# Reading a Nanobody Interface on a Small Helical Domain

## The starting interface

The target is an HMA domain-containing protein from Cyanophyceae, and the sequence used may be one domain of it. HMA domains are best known for binding and carrying metal ions.

Target sequence: MTVEIKVTSMVCQACANTVTKAIKSLDAEADIKINLETKIVNINGTPSETEIKEAIAAVGHTVD

Starting binder, a nanobody: QVQLQESGGGLVQPGGSLRLSCAASGSVSSIISMGWYRQVPGKERELVATIFSNGYSGFADSARGRFTISRGNAKNTVYLQMNNLKPEDTAVYYCWSIEDDPDIDHTWGQGTQVTVSS

Co-folded model of the target and the binder:
Amino acid sequence: MTVEIKVTSMVCQACANTVTKAIKSLDAEADIKINLETKIVNINGTPSETEIKEAIAAVGHTVD
Amino acid sequence: QVQLQESGGGLVQPGGSLRLSCAASGSVSSIISMGWYRQVPGKERELVATIFSNGYSGFADSARGRFTISRGNAKNTVYLQMNNLKPEDTAVYYCWSIEDDPDIDHTWGQGTQVTVSS
Repeated sequence: MTVEIKVTSMVCQACANTVTKAIKSLDAEADIKINLETKIVNINGTPSETEIKEAIAAVGHTVD
Repeated sequence: QVQLQESGGGLVQPGGSLRLSCAASGSVSSIISMGWYRQVPGKERELVATIFSNGYSGFADSARGRFTISRGNAKNTVYLQMNNLKPEDTAVYYCWSIEDDPDIDHTWGQGTQVTVSS
């Protein structure tokens, strides 16, 4: 399942790493691709869009 | 580095309950989330439940409604309360943590056996 989410608070690689780890908390085998210029995160894995948004918020980042 | 120690596994009858505990030690301030996976021999590990530092928790569909995940007062211990257990829940249950560390993505515990059988 593929999910696309914009994370407006991501400004650097450290932010991207934290967002990646939040998603990995839901599915360690998720395939995650992040574009820092567009702030778009693409996730191929088992978690739903709602679960992914909740996890990203849990680590202090803002989802559009 | 984080170290994880599971406890609370064992033999239980169908319909019974067990509570698993996982105690984290070491670099515990770096932990983003803790949770539980389980593995039936010959199959891949599957997520059971996870809990984040802010209290948000997630569950696999197979666990939702029957299992509860919680944190102890010290934040370094998580509990998995398993109710209405079924033979299909028989597996090795692994504690798991995700750490905010550039060199380490995650840590696994050694596992605790849960057997649901008469």

Every structure and every outcome below comes from a structure prediction model; nothing here has been tested at the bench. Numbering runs sequentially along each chain, so the binder's numbers are not those of a standard antibody scheme.

The starting design sits on helical parts of the target, around K21 to L26 and E54 to V59, and on the loop residue A28. Its CDR2 supplies the greasy centre: binder F52 lies against target A22, S25, L26, A55, A58 and V59, while N54 touches A58 and Y56 touches E54. From CDR3, W96 covers S25 and A28, and I98 reaches K21, K24 and S25. Binder E99 and D101 each hydrogen-bond to target K21 through their backbones. S33 in CDR1 hydrogen-bonds to S25, its neighbour I32 rests on K21, and framework Y37 hydrogen-bonds to the backbone of A28.

For each change, try to guess the outcome from the old contacts before reading on.

## CDR2 and CDR3 at the rim

Round 1 makes three changes at once, Y56F/G58Y/D101T. In the starting design Y56 touches target E54, G58 has no steady contact, and D101 uses its backbone to hydrogen-bond to K21. The result is a predicted gain, and the triple change becomes the incumbent. F56 now touches E51, E54 and A55, and Y58 reaches L26, P47 and E51. T101 keeps the backbone bond. The new side chain at 58 probably helps by covering surface that glycine cannot, but the three changes are not separated here.

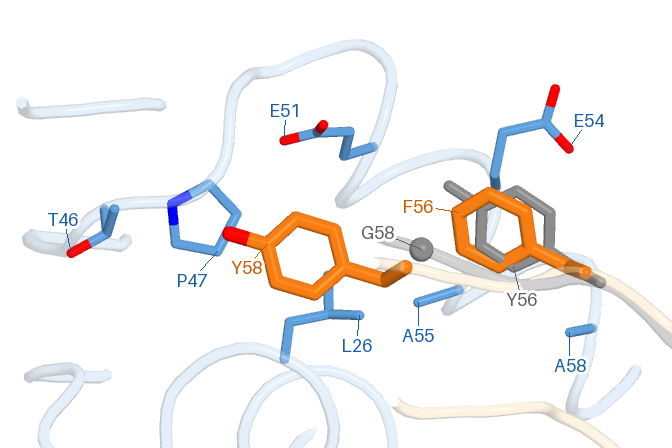
Close-up of Y56F and G58Y, with the old side chains in gray, the new ones in orange and target residues L26, T46, P47, E51, E54, A55 and A58 in blue. The close-ups each come from a single predicted structure, whose polar contacts are dashed; the description keeps to bonds found in a majority of the models.

Round 2 changes one CDR3 residue, H106F. The histidine has no steady contact with the target. This is another predicted gain, and F106 is carried forward. The phenylalanine lies against target K24 and A28, while binder D100 loses both its hydrogen bond to T18 and its packing there. A likely reading is that the new aromatic contact is worth more than the polar one it replaces.

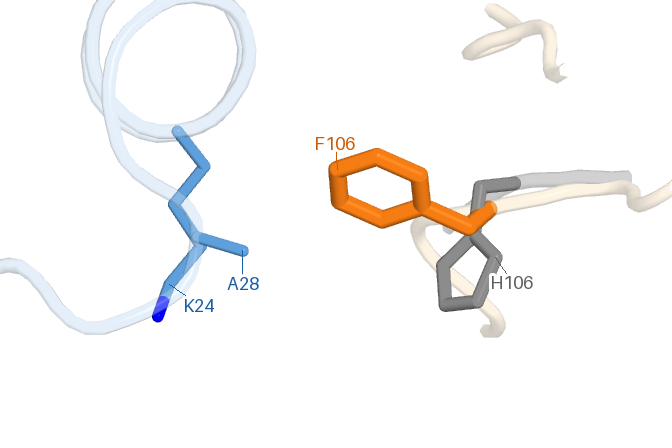
Close-up of H106F beside target residues K24 and A28.

## Position 58 and the centre of CDR2

Round 3 tries Y58M. In the incumbent, Y58 touches target L26 and E51. The change brings a predicted loss, and tyrosine stays. M58 still meets the same two residues, so the contacts alone do not explain the drop. Methionine is flexible and lacks the aromatic ring, which may make its hold on this patch weaker.

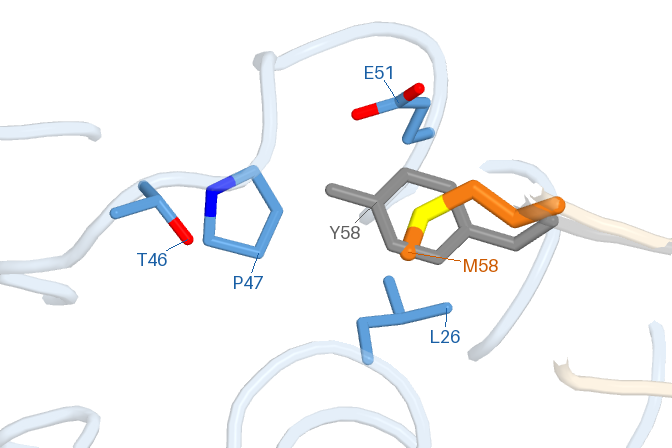
Close-up of Y58M, with target residues L26, T46, P47 and E51.

Round 4 combines F52I/F56V/I98R. Here F52 spans A22, S25, L26, A55, A58 and V59, F56 touches E54 and A55, and I98 touches K21 and S25. The predicted loss is large, and the incumbent stands. The model no longer settles on a trustworthy placement, so there are no new contacts to read. Two changes shrink aromatic side chains and the third puts a positive charge near lysine, and any of these could plausibly hurt; the round cannot say which does.

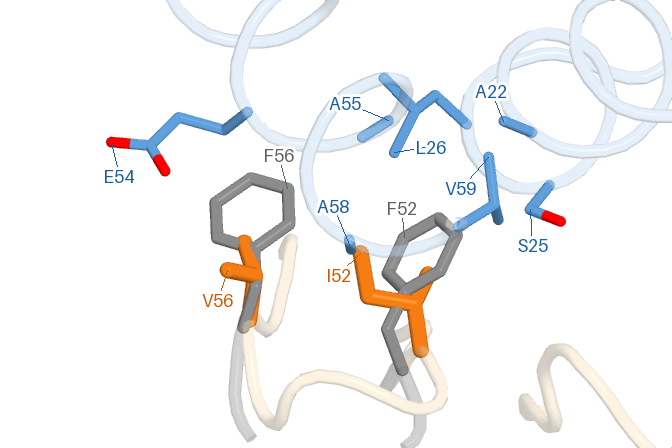
Close-up of F52I and F56V, laid onto the earlier design's pose, with target residues A22, S25, L26, E54, A55, A58 and V59.

Round 5 returns to position 58 with Y58N, again replacing a side chain that touches L26 and E51. The outcome is a predicted loss, so the incumbent is unchanged. N58 touches the same pair, and once more the contact list is silent about the cause. Asparagine is smaller and more polar than tyrosine, so it probably covers L26 less well.

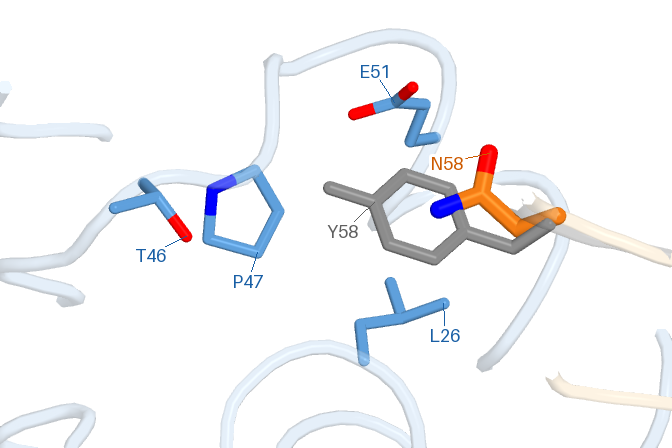
Close-up of Y58N, with target residues L26, T46, P47 and E51.

## The outer face of CDR2 and the CDR3 loop

Round 6 tests N54S/F56Y/F106Y together. N54 touches target A58, F56 touches E54 and A55, and F106 touches K24 and A28. The model sees no real difference, and the incumbent is kept. S54 still meets A58, Y56 adds A58 to its contacts, and Y106 adds a hydrogen bond to the backbone of K24. Both aromatic positions keep their rings, which may be why so little shifts, though small effects could also be cancelling out.

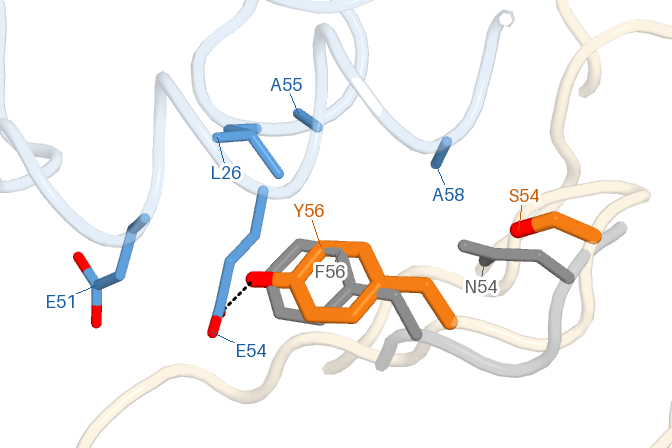
Close-up of N54S and F56Y, with target residues L26, E51, E54, A55 and A58.

Round 7 is a subtle one: T101S. T101 hydrogen-bonds to K21 through its backbone. Small as the change is, it gives a predicted loss and is not adopted. S101 makes the same backbone bond, so the contacts offer no explanation. What differs is a single methyl group, which may help hold the loop in shape.

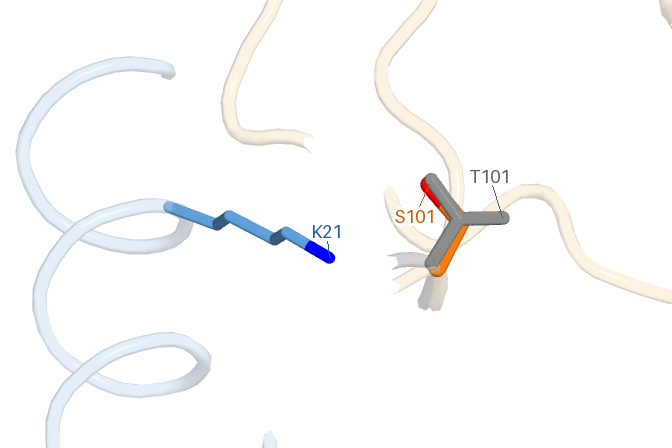
Close-up of T101S beside target residue K21.

## CDR2 against the helices, CDR3 against K24

Round 8 joins T50N/F52E/F106H. T50 hydrogen-bonds to the backbone of target S25 and also packs against that residue, F52 fills the greasy centre, and F106 covers K24 and A28. The outcome is a large predicted loss, and the incumbent remains. Confidence in the pose disappears, leaving no contacts to compare. A negative charge at 52, facing mostly alanine, leucine and valine, is an obvious suspect, but the other two changes share the blame until tested apart.

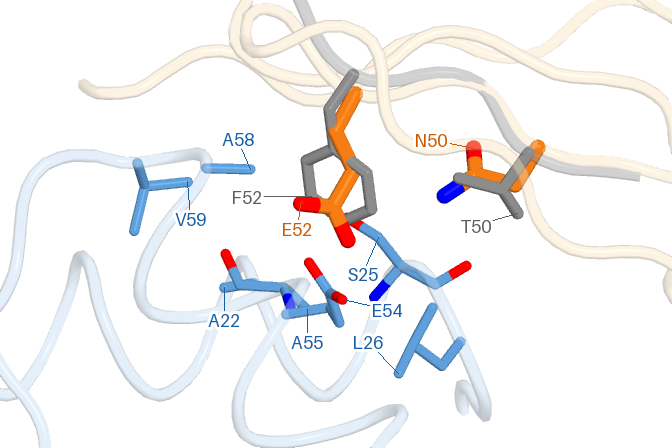
Close-up of T50N and F52E, laid onto the earlier design's pose, with target residues A22, S25, L26, E54, A55, A58 and V59.

Round 9 asks about F106 alone, with F106L. The phenylalanine touches K24 and A28. Leucine brings a predicted loss, so F106 stays. L106 has no steady contact with the target, even though binder D100 regains its hydrogen bond to T18. Leucine is greasy too, which suggests that this spot calls for the reach of an aromatic ring.

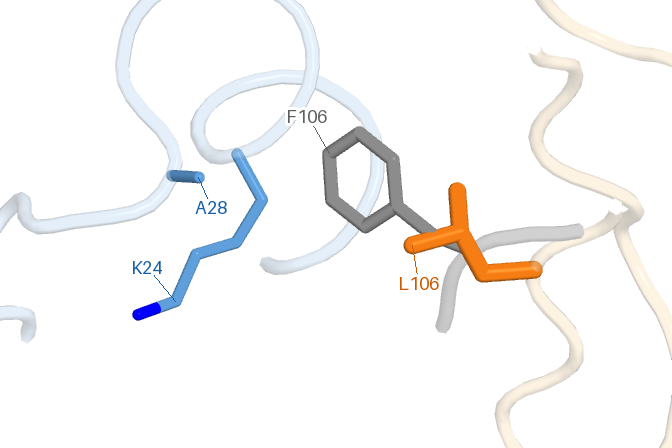
Close-up of F106L, with target residues K24 and A28.

Round 10 changes F56N. F56 touches target E54 and A55. This is a predicted loss, and the phenylalanine is retained. N56 gives up both contacts and touches A58 instead. A short polar side chain probably covers this patch poorly.

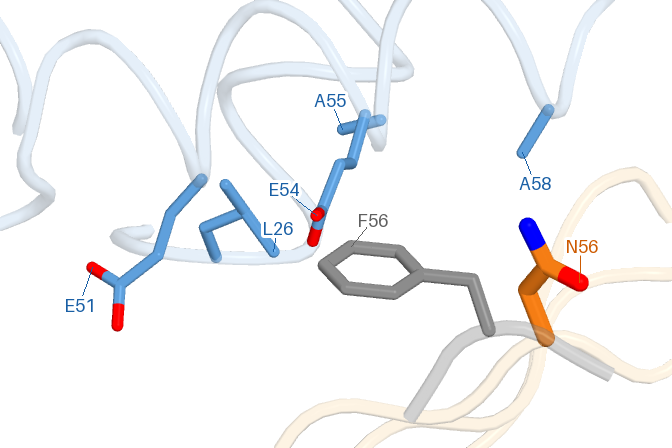
Close-up of F56N, with target residues L26, E51, E54, A55 and A58.

## The CDR3 stretch near K21 and the S25 contact

Round 11 makes a single change, D103I. In the incumbent, D103 makes only marginal contact with target K21. Replacing it yields a predicted gain, and D103I joins the incumbent. I103 now hydrogen-bonds to K21 through its backbone. Charge alone would favour an acid beside a lysine, so the benefit more likely comes through the loop's shape than from direct side-chain contact.

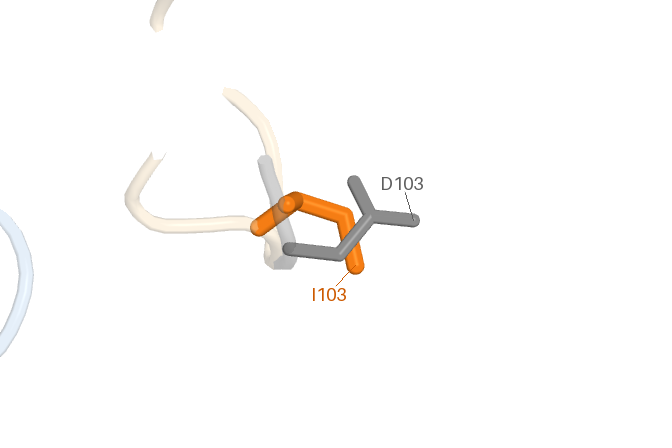
Close-up of D103I, where no target residue is close enough to be drawn.

Round 12 tries T50H. T50 both hydrogen-bonds to the backbone of S25 and packs against that residue. The predicted loss is large, and T50 is kept. H50 still touches S25 but without the hydrogen bond, and the disturbance spreads: binder I32 loses K21, S33 loses its hydrogen bond to S25, and F52 loses S25. New hydrogen bonds from T101 to K21, and from the backbone of P102 to N17, do not make up for this. Histidine is probably too bulky for a place that suits threonine.

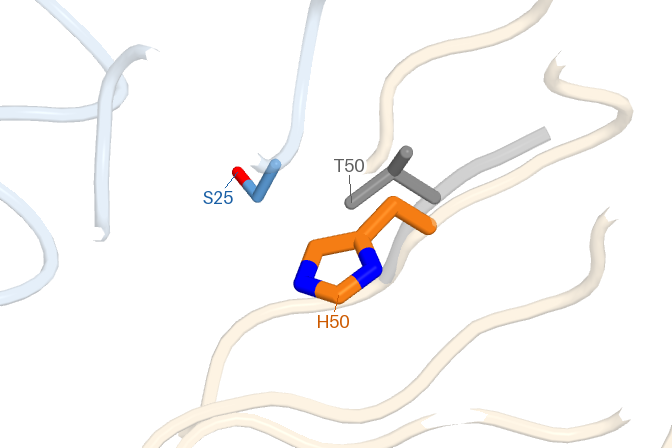
Close-up of T50H beside target residue S25.

## The patch formed by L26, P47 and E51

Round 13 tries Y58W, an aromatic swap. Y58 now touches target L26, P47 and E51. The change gives a predicted loss and goes no further. W58 keeps L26, gains a hydrogen bond to E51 and loses P47; elsewhere, F56 picks up A58 while I98 lets go of K24. An aromatic ring is evidently not the only requirement, and tryptophan's extra bulk may fit less well.

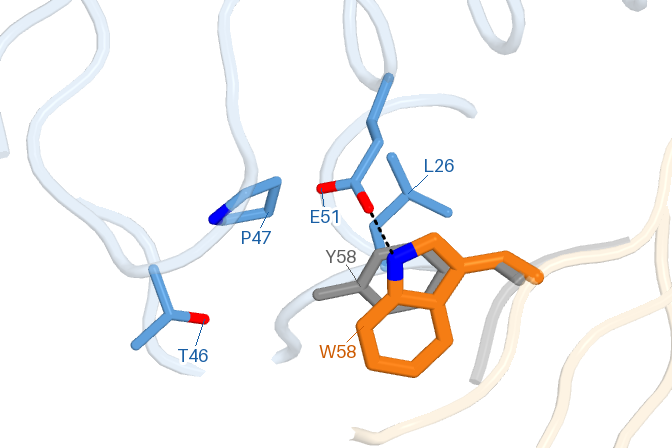
Close-up of Y58W, with target residues L26, T46, P47 and E51.

Round 14 puts a polar chain at the same place, Y58Q, starting from the same three contacts. Here the predicted loss is large, and Y58 survives again. Q58 also hydrogen-bonds to E51 and still touches L26, but P47 is lost, and so is the salt bridge between binder R64 and target E51. One new hydrogen bond probably cannot repay a lost charge pair and a lost greasy contact.

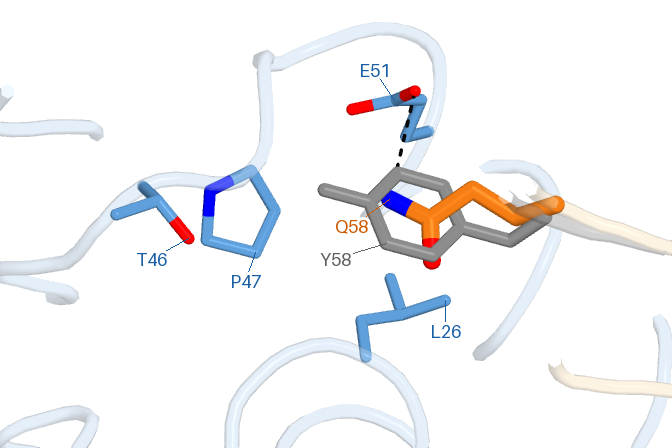
Close-up of Y58Q, with target residues L26, T46, P47 and E51.

## CDR2 against A55 and A58

Round 15 combines F52K/F56L/T101F. F52 holds the greasy centre, F56 touches E54 and A55, and T101 gives its backbone bond to K21. A large predicted loss follows, and nothing is carried forward. Again the model finds no dependable pose. Lysine at 52 would put a charge in greasy surroundings, a reasonable suspicion but not an isolated cause.

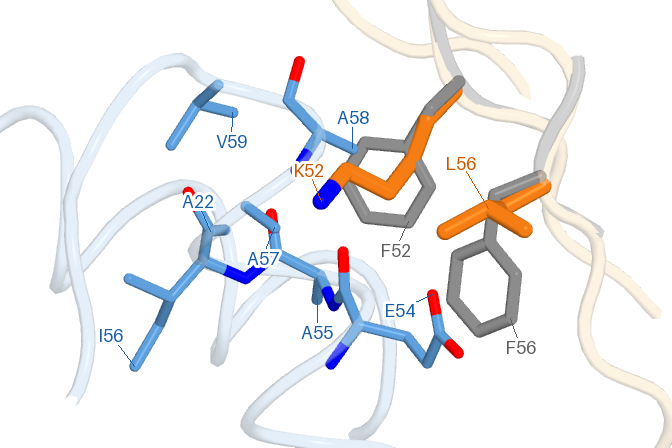
Close-up of F52K and F56L, laid onto the earlier design's pose, with target residues A22, E54, A55, I56, A57, A58 and V59.

Round 16 tests N54R, where the asparagine touches target A58. The prediction hardly moves, and the incumbent stays. R54 touches A58 as well. Since a long charged side chain is tolerated, this position probably sits where there is room to spare.

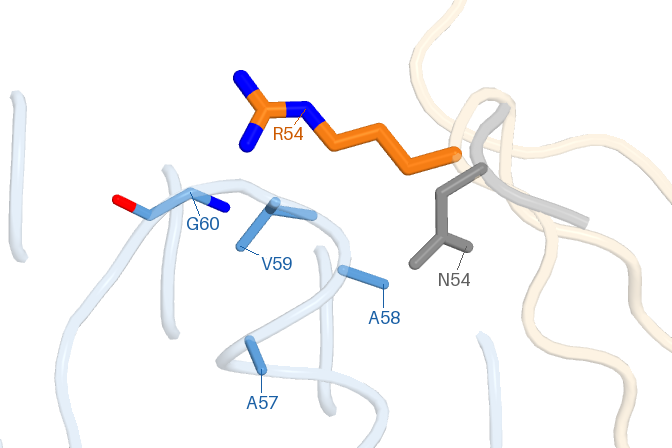
Close-up of N54R, with target residues A57, A58, V59 and G60.

Round 17 isolates F56L, replacing a ring that touches E54 and A55. The outcome is level with the incumbent, which is kept. L56 touches E54 and A58, while Y58 loses P47. Leucine is greasy and fairly large, which may be enough here. By itself, then, this change does not account for the collapse in round 15.

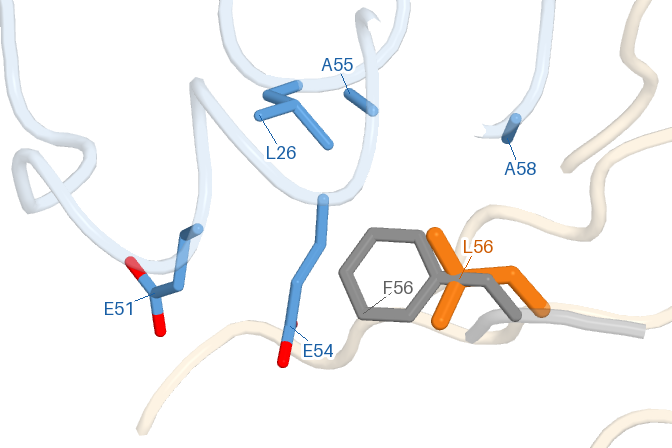
Close-up of F56L, with target residues L26, E51, E54, A55 and A58.

## The final design

The best design overall is the incumbent from round 11, which carries Y56F/G58Y/D101T/D103I/H106F. It shows a large predicted gain over the start, with a confidently modelled interface.

Final binder: QVQLQESGGGLVQPGGSLRLSCAASGSVSSIISMGWYRQVPGKERELVATIFSNGFSYFADSARGRFTISRGNAKNTVYLQMNNLKPEDTAVYYCWSIEDTPIIDFTWGQGTQVTVSS

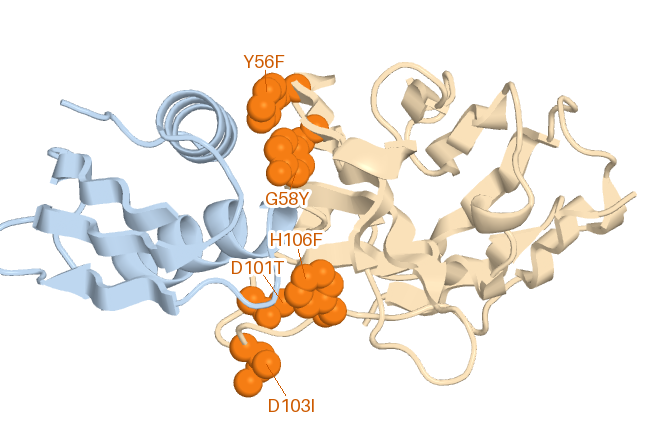
The whole final complex, with the target in pale blue, the binder in pale orange and the side chains that differ from the start as orange spheres.

## What this target wants from a binder

The predictions favor a greasy centre with well-chosen edges. At the centre, F52 touches more of the target than any other binder residue. Isoleucine, glutamate and lysine there all appear in failed combinations, so keeping phenylalanine is sensible, though no round tests it alone. T50 has firmer support: histidine by itself is costly, which favors a small side chain that can hydrogen-bond to the backbone of S25.

Position 58 favors tyrosine specifically. Methionine, asparagine, tryptophan and glutamine all fall short, so neither size, polarity nor an aromatic ring is sufficient alone. It is also worth protecting the salt bridge from R64 to E51. Position 56 is more forgiving: phenylalanine and leucine score alike, tyrosine is tolerated in company, and asparagine is worse. Position 54 accepts arginine, and serine in company, so it is a good place to vary for other reasons.

In CDR3, position 106 favors an aromatic side chain over K24 and A28; phenylalanine beats both histidine and leucine, and tyrosine seems acceptable. The backbones of E99, T101 and I103 all hydrogen-bond to K21, so changes here may act through loop shape. Threonine is preferred to serine at 101, and isoleucine to aspartate at 103. I98 touches K21 and K24, which makes a positive charge there a doubtful choice, although arginine was tried only alongside other changes.

Above all, avoid placing charge in the greasy centre, and do not judge a change by its contact count alone: several losses here keep nearly every contact.